# Interface changes in a minibinder against a DUF3219 family protein

The target was a DUF3219 family protein from Bacillaceae, possibly a single domain of it.

Target sequence: MIIVVRTIILNDYSISVNEYEEKKTKDGNLISITFDVTSEDYHDVTTLLYEGAFEVKIPERNREFKGTIQQYSTSITNLYEKGNVGEFKLSLLEKS

Starting binder sequence: HLSQEEINELIKYAIAVRIEELILEIMQTHLAFLASTSQREKRALLRKIERLFRQLRRAIREFAKYATEEQTEYFAKYERDLSKAVKEAVAAS

Here is the predicted structure of the unmutated complex.
Amino acid sequence: MIIVVRTIILNDYSISVNEYEEKKTKDGNLISITFDVTSEDYHDVTTLLYEGAFEVKIPERNREFKGTIQQYSTSITNLYEKGNVGEFKLSLLEKS
Amino acid sequence: HLSQEEINELIKYAIAVRIEELILEIMQTHLAFLASTSQREKRALLRKIERLFRQLRRAIREFAKYATEEQTEYFAKYERDLSKAVKEAVAAS
């Protein structure tokens, strides 16, 4: 049975994921997601991501763990205009 | 054939791209700072962060020449909040 992950919660911030991938590595589980962020939310999201580590919840899989950012990137758009959307790519490490 | 207005919009867009790239680089450099165990490396990363903030502030000033006050404040507020977060993280380390 394959459960499609549509939501990840970082601390209290809920993210609707476009893409989800999980890979086991020597250092633990590496979780890679892609999600959209509006220009209105961009500042809050990047400020949250600056913390570097989070309580991660994946409701569809009943998982909660501490995750640390390994990498992130964003597409570049006219985010200074209301209603524009940027795409974030984020990888998180769950320590084994 | 581009109007002056269209040219100004392209310039504004190009400066915004650079601002967003600078913000990303500051955040990535900060992640490297948090991960480092070398005090020499940490000091070098902080100097790089300081250089990036100077470039960011200059880019925002250039952006303001082509943007509305509301658009400029979007990036200016971002710069202020990011600067505060970096200062707090350095003080805690």

Nothing here was measured: every structure and every effect on binding is a computed prediction.

## Along the target's strands and neighbouring loop

The first mutant combined two binder changes, V17I in helix 1 and F63M in helix 2. V17 had rested against target I76, and F63 against target Y80. Note on this pair: predicted binding stayed about the same, and the starting design was kept. I17 still met I76, whereas M63 had no lasting contact with the target. Unless the changes offset each other, neither the extra methyl group nor the lost ring seemed to matter much.

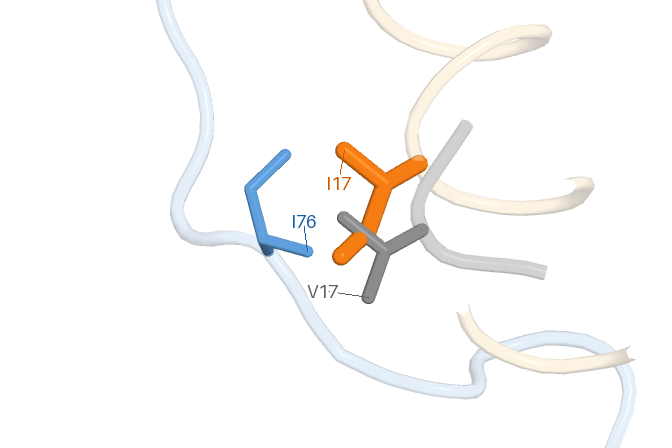
Binder change V17I beside target I76, with the old side chain gray, the new one orange and target residues blue. Dashes in these pictures mark polar contacts in a single prediction; the text goes by what most predictions agree on, which may be fewer bonds.

The next change was Q28M in helix 1, where the glutamine had hydrogen-bonded to the backbone of target Y72. When it was made, modelled binding stayed put, and the change was not kept. M28 only grazed Y72. The lost bond was probably worth little, as is common when water can satisfy the same groups.

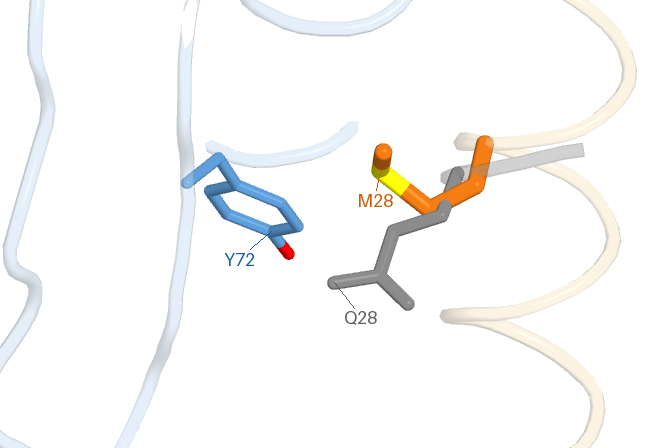
Binder change Q28M beside target Y72.

L24F put an aromatic ring in place of a helix 1 leucine that lay against target Y72. The computed consequence was that binding held roughly level, so leucine stayed. F24 touched the same tyrosine, suggesting that leucine already covered the useful surface.

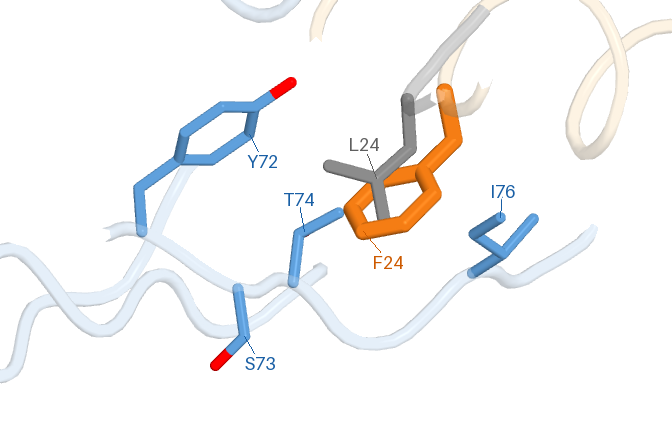
Binder change L24F with target Y72, S73, T74 and I76.

## Around target Y50 and Y72

L31E replaced a helix 1 leucine that had nestled against the target strand residues I69 and Y72. Note on L31E: predicted binding went down, and the starting design remained the best design so far. The mutant could not be placed reliably on the target, so its contacts were unknown. A likely cause was the cost of stripping water from a carboxylate at a hydrophobic patch.

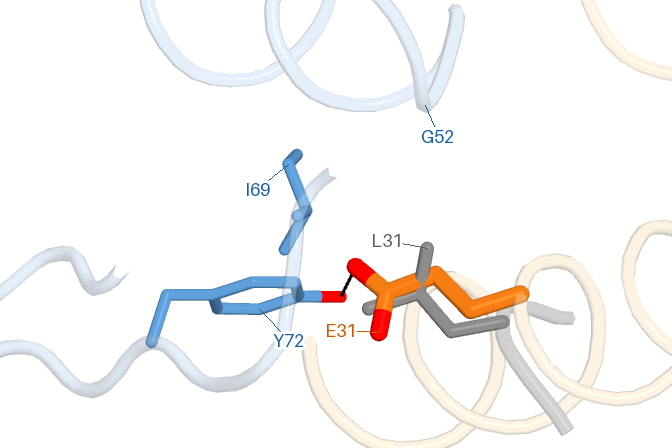
Binder change L31E with target G52, I69 and Y72.

M27E placed a glutamate one helical turn away, where methionine had touched target T46, L49, Y50 and Y72. With this change in the binder, predicted binding rose greatly, and the mutant became the best design so far. E27 stayed against T46, Y50 and Y72 and hydrogen-bonded to both tyrosines. Their hydroxyls plausibly gave the carboxylate partners that repaid its loss of water. Elsewhere, binder H30 shifted its hydrogen bond from the side chain of target Y50 to its backbone, and binder E20 gained one to the backbone of target N78.

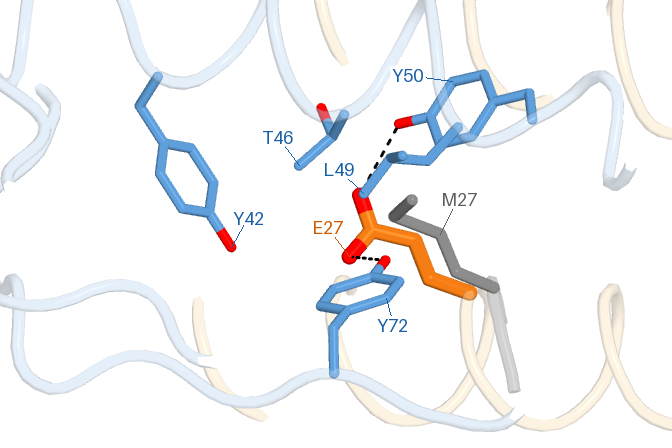
Binder change M27E among target Y42, T46, L49, Y50 and Y72.

On the E27 design, L24Y again replaced the leucine lying against target Y72. Here the modelled result was that binding held, and the change was left out. Y24 kept that contact and added a hydrogen bond to the Y72 backbone. As with phenylalanine, a larger side chain seemed to offer no net gain at this position.

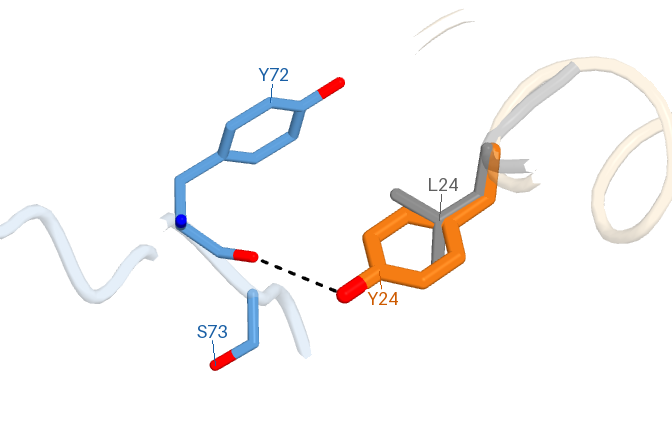
Binder change L24Y beside target Y72 and S73.

## The target helix and the loop around L79

Y78E altered binder helix 3, where the tyrosine had leaned on target Y42 and H43 and hydrogen-bonded to T46. Note on Y78E: computed binding went down, so the tyrosine was retained. E78 touched target Y42, H43, T46 and Y50, with hydrogen bonds to T46 and Y50 and one from its backbone to H43. Meanwhile, binder E20 lost its bonds to the backbone of target N78 and L79, and binder E9 came near the like-charged target E81. These distant costs may have outweighed the local gains.

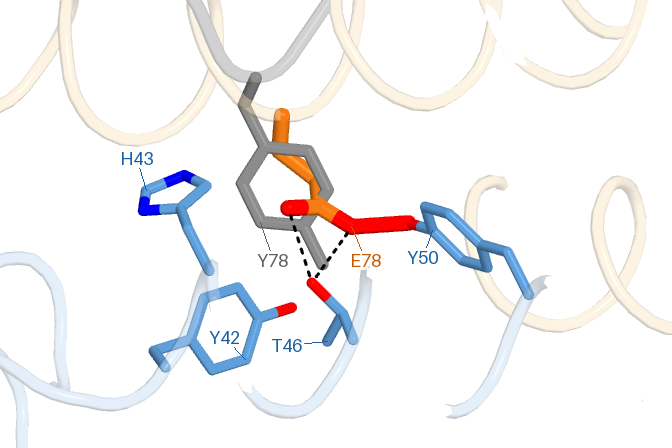
Binder change Y78E with target Y42, H43, T46 and Y50.

Another mutant paired E20M in helix 1 with Y74F in helix 3. E20 had touched target L79 and hydrogen-bonded to the backbone of N78 and L79, while Y74 had lain against target L79 and Y80. When both changes were made, predicted binding fell, and the pair was set aside. M20 only brushed target Y42 and T74, whereas F74 kept the tyrosine's partners and added Y42 and H43. Losing the bonds to the loop was a plausible cause, but this mutant alone could not separate the two changes.

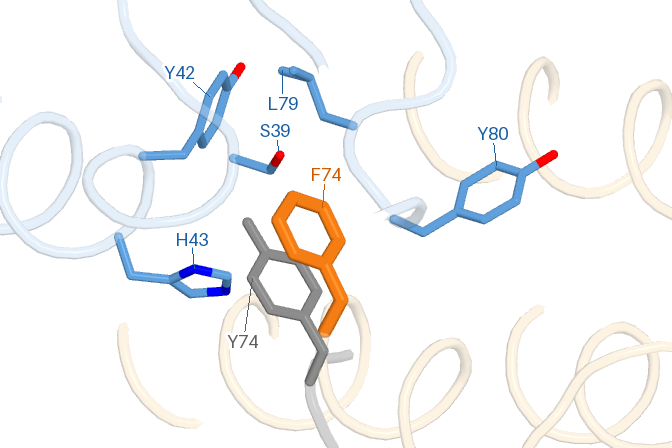
Binder change Y74F with target S39, Y42, H43, L79 and Y80.

## The patch between target L49 and I69

L31F, also made on the E27 design, enlarged the leucine that contacted target I69 and Y72. Its predicted consequence was a large improvement in binding, and the best design so far now carried E27 and F31. The ring kept both contacts and also reached target L49, Y50 and G52, spanning the gap between the target's strand and the end of its helix. Broader hydrophobic burial was the likely reason, consistent with the poorer showing of glutamate here.

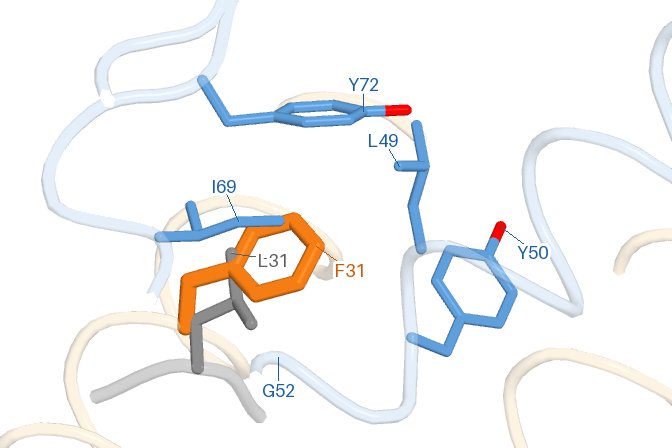
Binder change L31F among target L49, Y50, G52, I69 and Y72.

## From the target's I76 loop to H43

E20W replaced the binder glutamate, which in this design touched target I76 and hydrogen-bonded to the backbone of L79. Note on E20W: predicted binding dropped steeply, and glutamate stayed. W20 lay against target Y42, I76 and L79 and bonded to the backbone of T77, so the contacts alone did not explain a loss this large. The loop may suit a flexible carboxylate that accepts bonds from backbone amides better than a bulky, rigid indole.

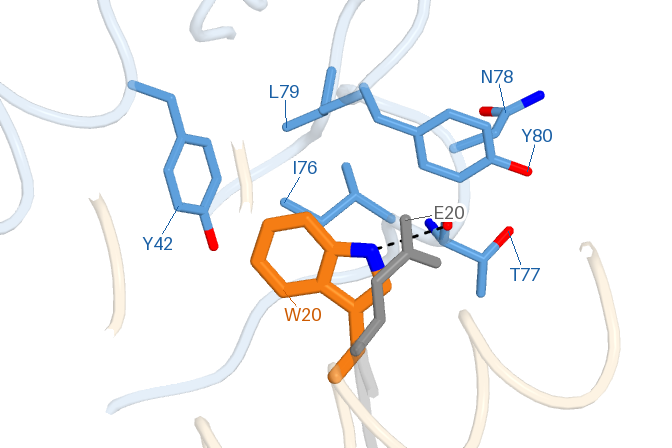
Binder change E20W with target Y42, I76, T77, N78, L79 and Y80.

Y74F was then made alone. The binder tyrosine had contacted target S39, H43, L79 and Y80, hydrogen-bonding to the S39 backbone and, through its own backbone, to H43. With the hydroxyl removed, modelled binding went up, and F74 joined E27 and F31 in the best design so far. F74 sat against target S39, Y42, L79 and Y80 without either bond. A plain ring probably cost less to bury among these largely hydrophobic neighbours. The result also pointed to E20M as the liability in the earlier pair, although that mutant had lacked F31.

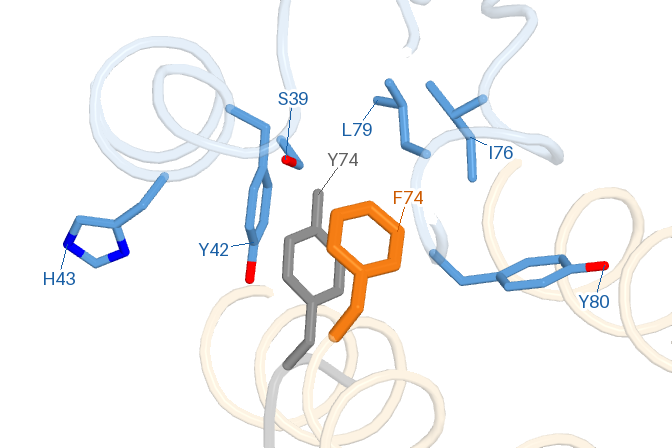
Binder change Y74F among target S39, Y42, H43, I76, L79 and Y80.

D81L removed a helix 3 aspartate that had hydrogen-bonded to target H43. The computed effect was that binding worsened, and the mutant was dropped. L81 rested against H43 without bonding to it, and binder K77 also lost its hydrogen bond to that histidine. In this setting, nonpolar contact apparently did not make up for the polar partners removed.

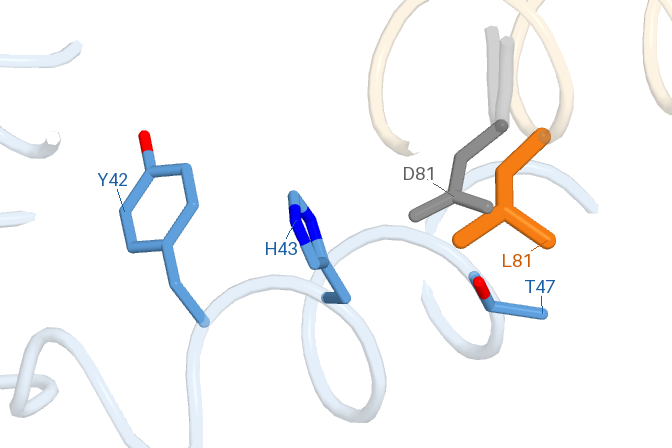
Binder change D81L with target Y42, H43 and T47.

E21L changed a helix 1 glutamate that had no persistent target contact in the best design so far. Note on E21L: predicted binding went down, so E21 remained. L21 reached target I76, as did binder V17, but binder K12 came away from target Y80 and binder Y13 moved from target T77 to N78. The new hydrophobic contact may have drawn helix 1 into a poorer fit with the loop.

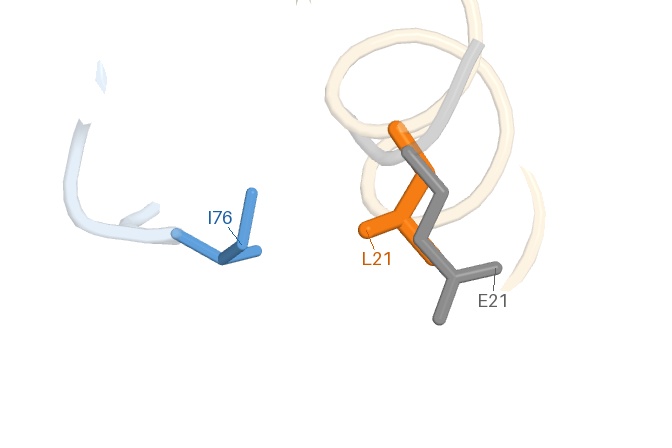
Binder change E21L beside target I76.

## Between the target's tyrosines Y50 and Y72

E27V replaced the binder glutamate that lay against target Y50 and Y72 and, in this design, hydrogen-bonded to Y50. When valine was put there, modelled binding fell sharply, and E27 was kept. V27 still touched both rings but could not form the bond. This supported the inference that polar pairing, more than simple contact, gave the position its value.

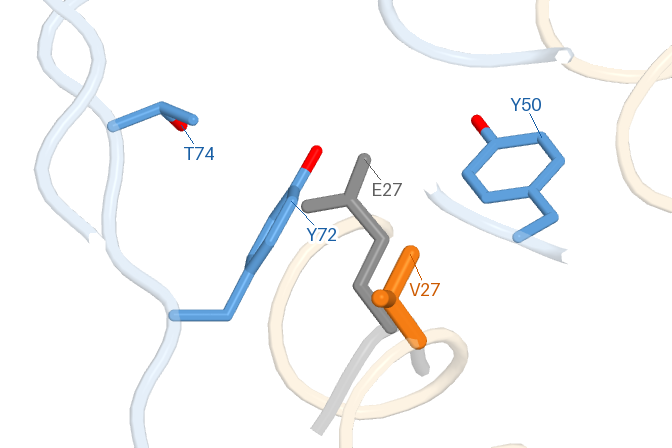
Binder change E27V with target Y50, Y72 and T74.

V17T and E27Y came together in the next mutant. Binder V17 had only skimmed target T77, while E27 had touched target Y50 and Y72 and bonded to Y50. For this pair, predicted binding worsened greatly, and neither change was carried forward. T17 remained at the fringe of T77. Y27 met target L49, Y50 and Y72 and bonded to the backbone of T46, but binder F31 lost contact with L49 and Y50, and binder Q28 lost its bond to the Y72 backbone. The large ring may have crowded its neighbours, though a contribution from V17T could not be excluded.

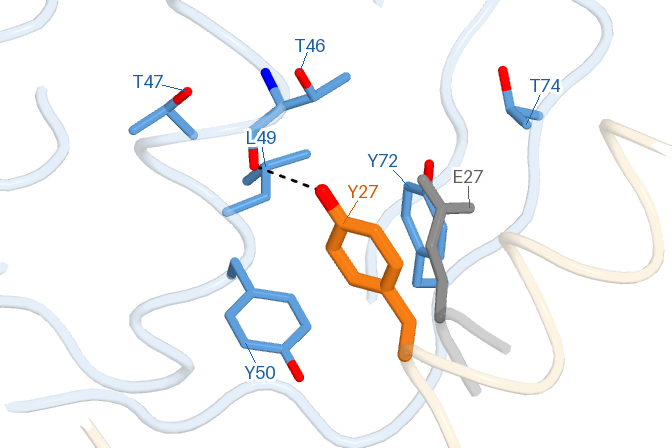
Binder change E27Y among target T46, T47, L49, Y50, Y72 and T74.

## The target helix around H43 and T46

Y78E and D81L were combined on the design carrying E27, F31 and F74. Binder Y78 had touched target Y42, T46 and I76, with a bond from its backbone to Y42, and D81 had bonded to target H43. Note on the pair: predicted binding went up, and both changes entered the best design so far. E78 lay along target Y42, H43, T46 and Y50 and hydrogen-bonded to T46 and Y50. L81 rested on H43, which binder F74 now also touched.

Each change had fared worse alone. One possible reason was that replacing D81 spared E78 a neighbouring negative charge, while E78 supplied polar bonds to the target helix that D81L alone lacked. However, the lone Y78E mutant had preceded F31 and F74, so those residues might also have altered its effect.

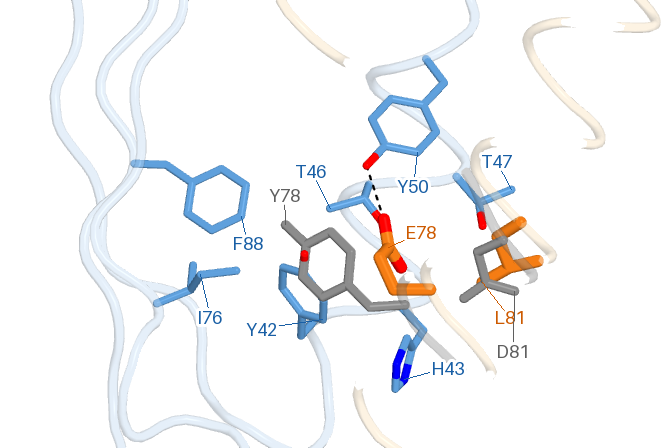
Binder changes Y78E and D81L with target residues including Y42, H43, T46, T47, Y50 and I76.

K77L replaced a helix 3 lysine that rested against target H43. With leucine there, computed binding stayed about level, and lysine was retained. L77 touched the same histidine, suggesting that the lysine's hydrocarbon stem supplied the contact and that its charge mattered little.

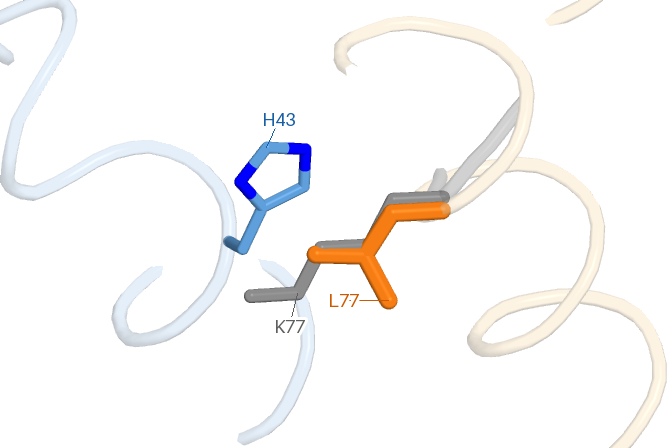
Binder change K77L beside target H43.

## The whole interface

The best design overall carried M27E, L31F, Y74F, Y78E and D81L. It was predicted to bind far better than the starting design, and its interface was modelled with confidence.

Final binder sequence: HLSQEEINELIKYAIAVRIEELILEIEQTHFAFLASTSQREKRALLRKIERLFRQLRRAIREFAKYATEEQTEFFAKEERLLSKAVKEAVAAS

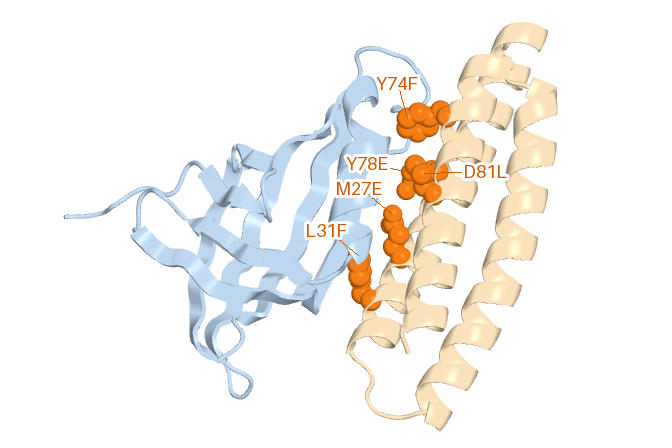
The final complex, with the target pale blue, the binder pale orange and the side chains that differ from the start shown as orange spheres.

The predictions favored, above all, a polar and a hydrophobic residue side by side on binder helix 1: glutamate at 27 to pair with the hydroxyls of target Y50 and Y72, and phenylalanine at 31 to cover the patch between target L49 and I69. They also favored keeping glutamate at binder position 20, against the backbone of the target loop from I76 to L79. On helix 3, they preferred phenylalanine at 74, near target Y42, L79 and Y80, and glutamate at 78, bonded to target T46 and Y50, together with leucine at 81 against target H43.

The substitutions tried at binder positions 24, 28 and 77 made little predicted difference, as did V17I with F63M. The predictions argued against glutamate at 31, nonpolar or bulky side chains at 20 and 27, leucine at 21, and either Y78E or D81L alone in the settings tried. Extra contacts were a poor guide by themselves: the favored designs set carboxylates against the target's hydroxyls and backbone, and plain aromatic rings against its hydrophobic patches.